Interviewer: How does a small helical protein grip a surface where exposed hydrophobic side chains lie among charged ones? That is the problem posed by a YgiT-type zinc finger protein from a Candidatus Woesearchaeota archaeon.

The target sequence is: MKKCYICGKGELKKKIIPYKLYGIEVGKYKGEKCTKCGEVFYSEEEVDRMTKRVKELGLWGLETKTKVTKVGNSLDIRINKKIVEFLNIKQGEEVTIYPESKGKLVITI

The starting minibinder is: NVFPLMMQLKANPDKYSEDELIEILAEKRKKFSLRELIQLYAFVLREFGVSEEVLEKAGFTPEEVKEIVEKAKKIVQ

Designer: The site spans strands, loops and a helix, and burying its nonpolar parts means accommodating the charges beside them. The structures and binding effects here, however plausible, are all computed rather than measured.

Interviewer: Each design mutates the binder and is compared with the best so far, the reference. What does N1D/P13K do?

Designer: Neither N1, at the binder's tip, nor P13, in helix 1, has a steady target contact. The pair is predicted to stabilize the complex greatly and becomes the reference. D1 lies against target Y19 and hydrogen-bonds to it, while K13 makes no lasting contact. A carboxylate suits a tyrosine hydroxyl, but replacing proline may also help the helix, so the credit cannot be divided.

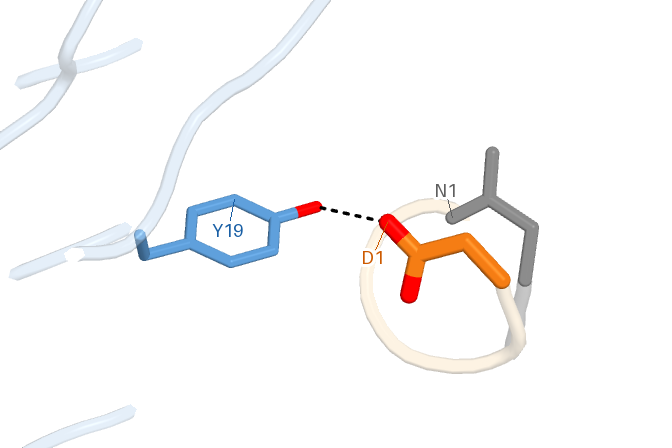
N1D beside target Y19, with the old side chain gray, the new one orange and target residues blue. In every panel, a dashed line is a polar contact in that particular model; the discussion ignores those that don't recur across predictions.

Interviewer: What about E27Q/E47D?

Designer: E27, in helix 2, forms a salt bridge with target K65, and E47, in helix 3, sits near the like-charged target E44. Together the mutations are predicted to destabilize the complex severely. Q27 keeps a hydrogen bond to K65, and D47 has no steady partner. Binder R46 loses its salt bridge to E44 while binder K10 gains one, a rearrangement that may be costly.

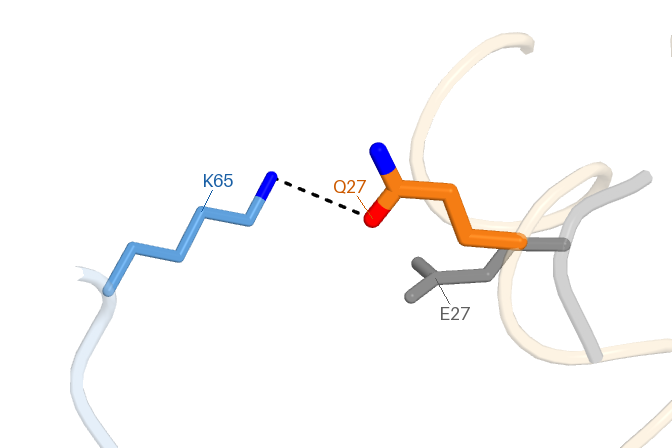
E27Q with target K65.

Interviewer: And M7Y/K71M?

Designer: M7, in helix 1, nestles among target Y19, M50, T51, V54 and W60. K71, in helix 5, touches target I6 and hydrogen-bonds to its backbone. The prediction is a large destabilization, with no reliable binding arrangement. Tyrosine may crowd the pocket, and methionine cannot supply lysine's hydrogen bond.

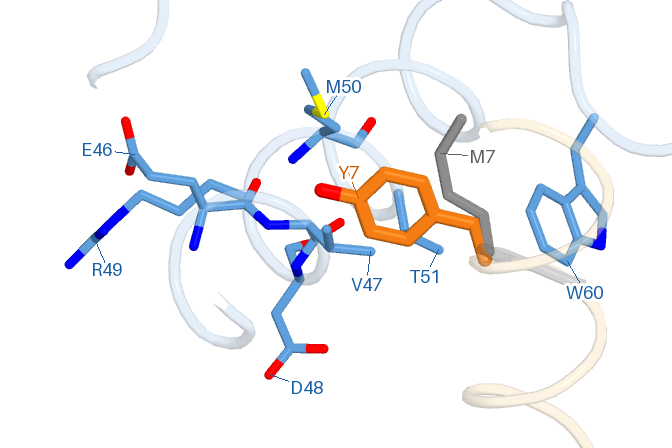
M7Y overlaid on the earlier design's pose, near target V47, M50, T51 and W60.

Interviewer: How does I75V fare?

Designer: I75, in helix 5, rests against target Y5 and F41. Shortening it is predicted to destabilize the complex. Valine still reaches both rings, but with one carbon fewer it probably fills the space less well.

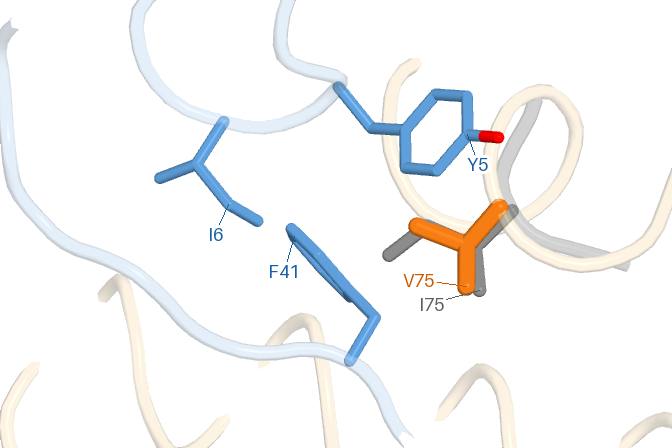
I75V among target Y5, I6 and F41.

Interviewer: What happens with K15E/K74R?

Designer: K15, in helix 1, has no steady partner, and K74, in helix 5, only grazes target Y5. This design is predicted to stabilize the complex and takes over as the reference. R74 lies against Y5 and hydrogen-bonds to its backbone, while E15 stays unengaged. Arginine's broad guanidinium is a plausible cause, though neither mutation is tested alone.

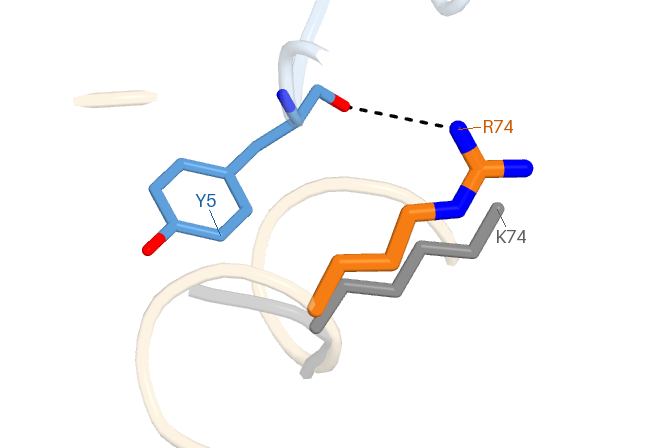
K74R beside target Y5.

Interviewer: And F3R/K71R?

Designer: F3, in helix 1, contacts target Y19 and Y42, while K71 holds target I6. These arginines are predicted to destabilize the complex sharply. Both keep the old partners, and R3 adds a hydrogen bond to the backbone of target V40. However, binder Q39 loses its own bond there, and binder M7 loses target V54. A charge among the tyrosines may disturb the neighboring fit, though K71R could contribute.

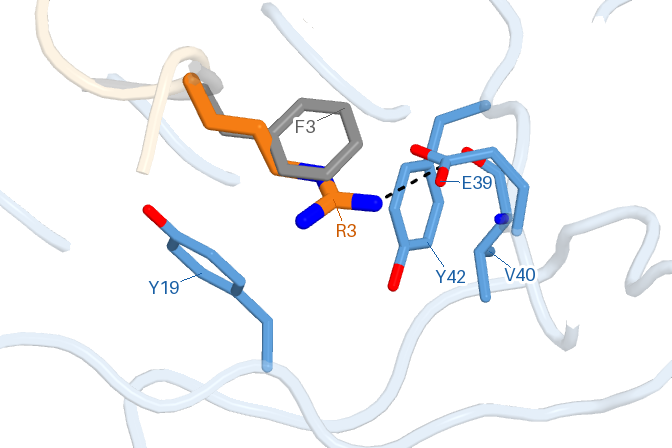
F3R with target Y19, E39, V40 and Y42.

Interviewer: What comes of Q8W/R35F?

Designer: Q8, in helix 1, brushes target W60, and R35, in helix 3, leans on target I6. The modelled complex is destabilized. W8 does settle against W60, and F35 touches target I6, C37 and E39, but binder K10 loses packing against target D48. Removing a positive charge near E39 may outweigh the added contact.

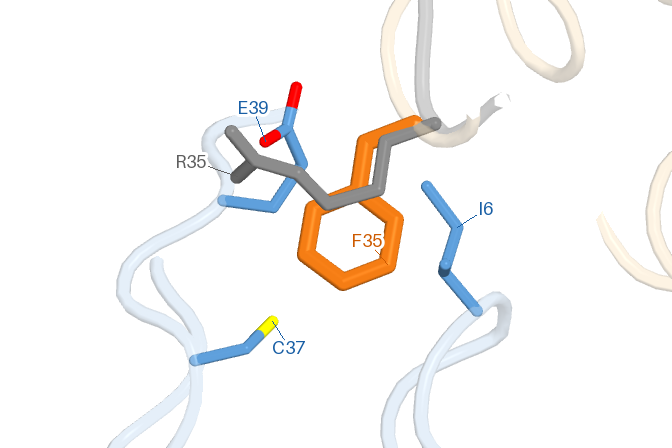
R35F with target I6, C37 and E39.

Interviewer: What about Q39K?

Designer: Binder Q39, in helix 3, hydrogen-bonds to target E39 and the V40 backbone, and rests on target F41. Lysine here is predicted to destabilize the complex. It keeps the V40 and F41 contacts and makes a salt bridge with E39, while binder R74 loses its bond to target Y5. Perhaps the new ion pair cannot repay the cost of stripping water from the charge.

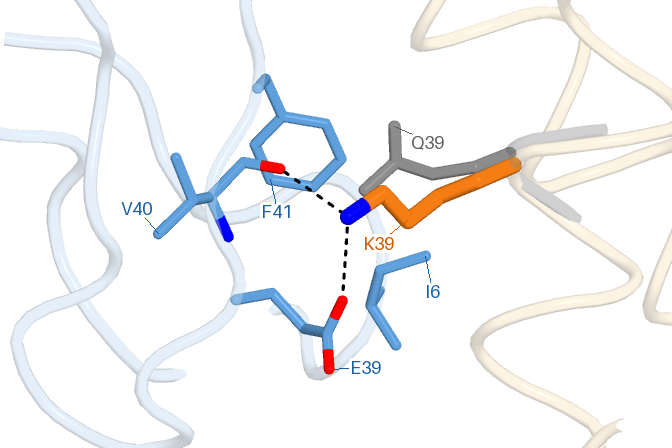
Q39K among target I6, E39, V40 and F41.

Interviewer: And M7I/I75F?

Designer: M7 occupies the pocket between target Y19, W60 and the target helix, and I75 meets target Y5 and F41. A major destabilization is predicted, and the binder has no dependable placement. Branched isoleucine may fit poorly where methionine bends, or phenylalanine may be too bulky at 75.

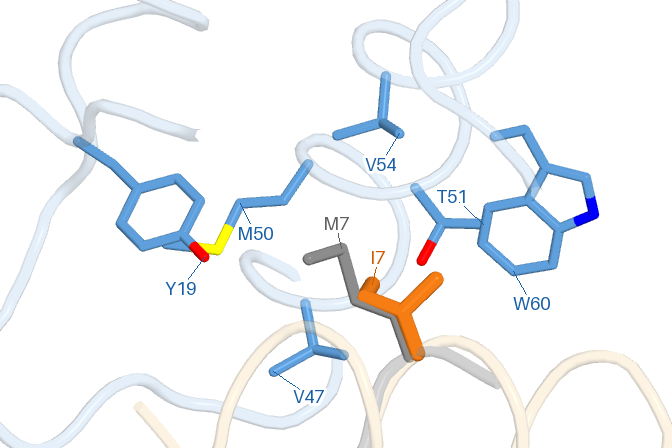
M7I overlaid on the earlier design's pose, among target Y19, M50, T51, V54 and W60.

Interviewer: What does P4L do?

Designer: P4, early in helix 1, only skims target Y19 and L21. Leucine is predicted to stabilize the complex, and this design becomes the reference. L4 fits against target L21 and W60. Binder Q8 now meets W60 too, and binder K10 meets target V47, although binder K28 loses its salt bridge to target E63. A longer side chain probably covers this patch better, and losing proline may also matter.

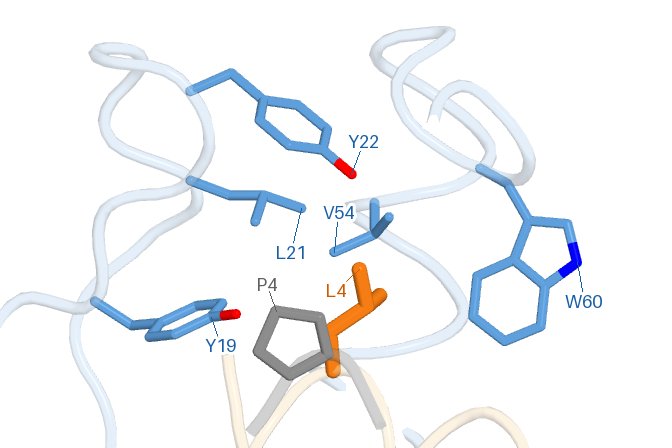
P4L with target Y19, L21, Y22, V54 and W60.

Interviewer: How about K10E/I38A?

Designer: K10, in helix 1, touches target V47 and pairs with target D48, while I38, in helix 3, contacts target I6. The combination is predicted to destabilize the complex heavily, leaving its geometry uncertain. Glutamate would face an acidic patch and alanine would give up hydrophobic contact, so either could be responsible.

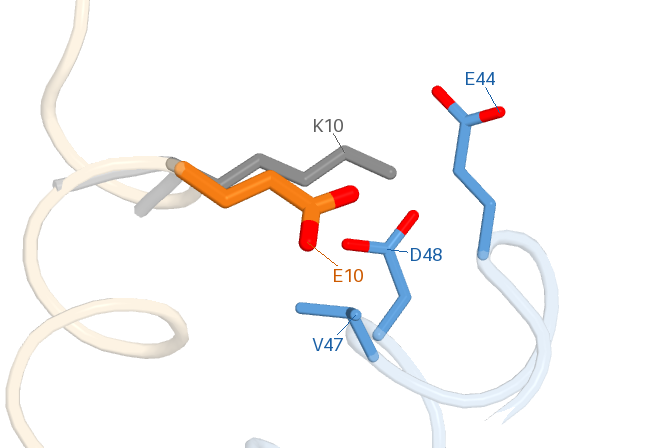
K10E overlaid on the earlier design's pose, near target E44, V47 and D48.

Interviewer: And E27H/R74Y?

Designer: E27 pairs with target K65, and R74 lies along target Y5, without the backbone hydrogen bond in this reference. The predictions show a strongly destabilized complex. H27 has no steady contact, while Y74 still meets Y5. Binder K10 shifts from target V47 toward E44, and binder Q39 loses its bond to target V40. The damage seems to spread, and its source is unclear.

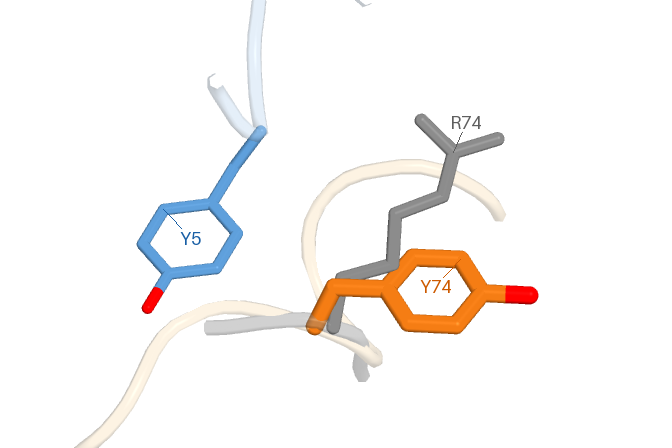
R74Y beside target Y5.

Interviewer: What about M7F?

Designer: M7 contacts target Y19, M50, T51, V54 and W60. This mutation alone is predicted to destabilize the complex drastically, and no trustworthy arrangement emerges. Since the designs carrying tyrosine or isoleucine here fare similarly, the pocket seems to need a flexible, unbranched chain as well as hydrophobicity.

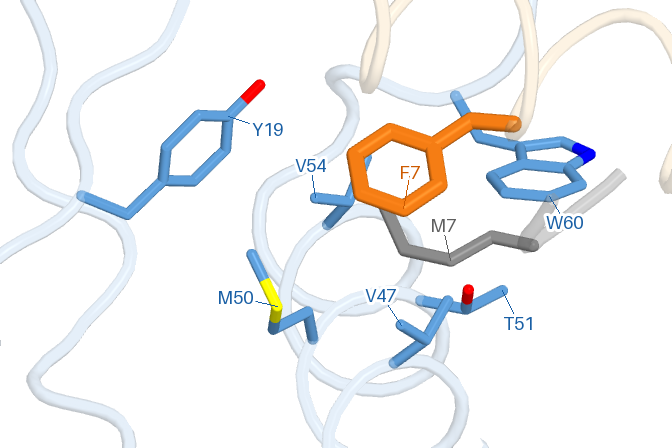
M7F with target Y19, V47, M50, T51, V54 and W60.

Interviewer: How does R74V/I75L fare?

Designer: Both original residues touch target Y5, and I75 also reaches target F41. Changing them is predicted to bring a large destabilization. V74 and L75 retain Y5, but L75 misses F41. Binder L4 also loses target W60, and binder Q39 its bond to target E39. Leucine is the same size as isoleucine, so shape may matter, though R74V could share the blame.

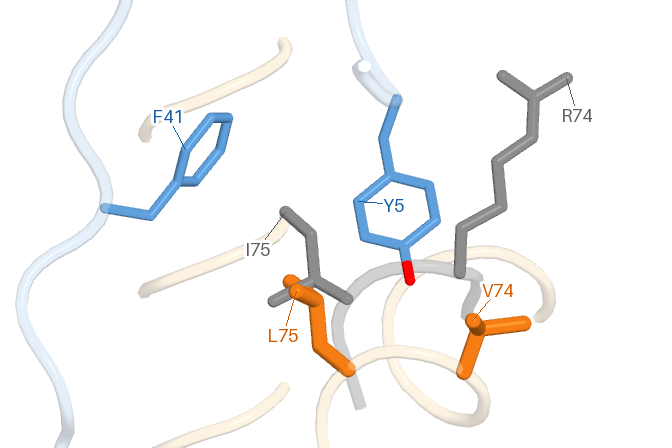
R74V/I75L with target Y5 and F41.

Interviewer: And K10R/I75V?

Designer: K10 contacts target V47 and D48, and I75 spans target Y5 and F41. The complex is predicted to be greatly destabilized. R10 forms salt bridges with target E44 and D48 but leaves V47, and V75 keeps only Y5. I75V is unfavorable alone in an earlier reference, so arginine's share is uncertain, but the extra ion pair does not rescue the design.

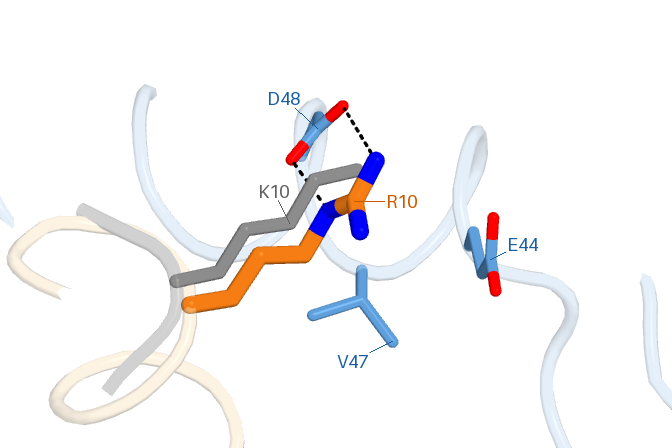
K10R with target E44, V47 and D48.

Interviewer: What does E27Q do by itself?

Designer: It replaces the binder's salt-bridge partner for target K65. Predicted stability is essentially unchanged, and the reference stays. Q27 hardly reaches K65, and binder R35 gains contact with target C37. The bridge appears dispensable, which suggests that the E27Q/E47D loss comes from E47D or the combination, although the references differ.

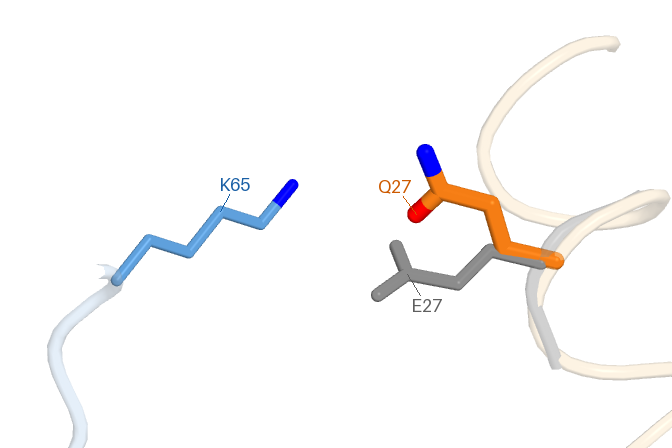
E27Q with target K65.

Interviewer: And L4E?

Designer: L4 sits against target L21 and W60. Glutamate is predicted to leave the complex about as stable, so leucine is kept. E4 retains L21, gives up W60 and hydrogen-bonds to target Y22. It lies near the like-charged target E63, which regains its salt bridge with binder K28. These trades seem to cancel, so the advantage over proline need not depend on hydrophobicity.

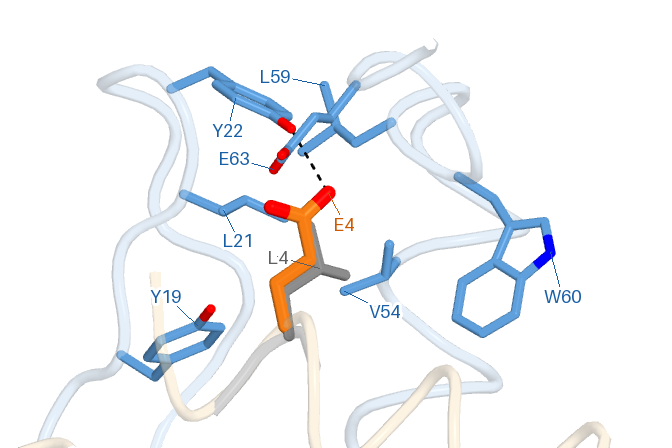
L4E with target L21, Y22, W60 and E63.

Interviewer: What about K10I/E47P?

Designer: K10 meets target V47 and D48, whereas binder E47 has no steady target contact in this reference. The pair is predicted to destabilize the complex profoundly, with no convincing docked structure. Isoleucine cannot pair with D48, and proline may distort helix 3, but their effects cannot be separated.

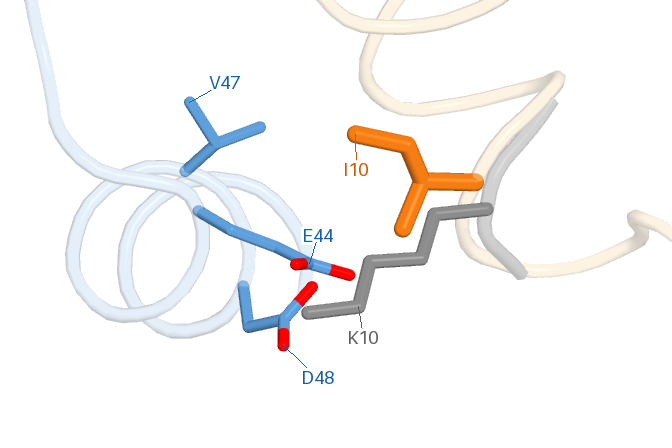
K10I with target E44, V47 and D48.

Interviewer: Which design comes out best overall?

Designer: The one carrying N1D/P4L/P13K/K15E/K74R. Relative to the start, it is predicted to stabilize the complex greatly, and its interface is modelled with confidence.

Its sequence is: DVFLLMMQLKANKDEYSEDELIEILAEKRKKFSLRELIQLYAFVLREFGVSEEVLEKAGFTPEEVKEIVEKAKRIVQ

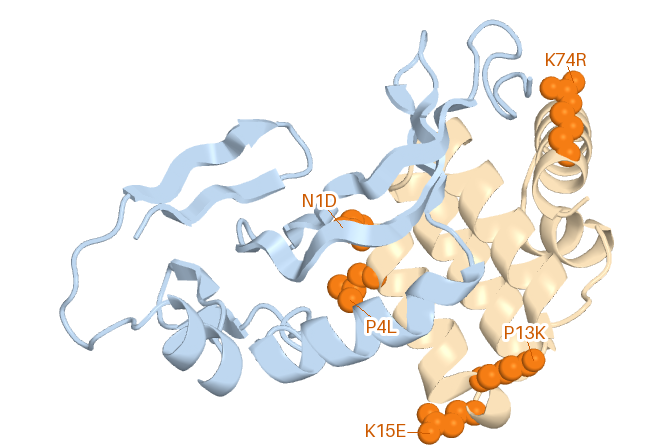
The final complex, with the target pale blue, the binder pale orange and side chains that differ from the start as orange spheres.

Interviewer: So what does this target want from a binder?

Designer: The predictions favor keeping the hydrophobic anchors and extending contact around them. In helix 1, they favor flexible M7 in the pocket by target M50 and W60, aromatic F3 against target Y19 and Y42, and leucine or glutamate at 4 beside target L21. In helices 3 and 5, they favor neutral Q39 bonding to target E39 and V40, and I75 spanning target Y5 and F41.

With less certainty, because they change only in pairs, they favor D1 at target Y19, K10 at target V47 and D48, R74 on target Y5, and R35, I38 and K71 around target I6. Position 27 tolerates losing its charge.

The predictions argue against rings or branching at 7, shortening or reshaping 75, and lysine at 39. They also caution against adding salt bridges or aromatic bulk at the expense of the existing fit.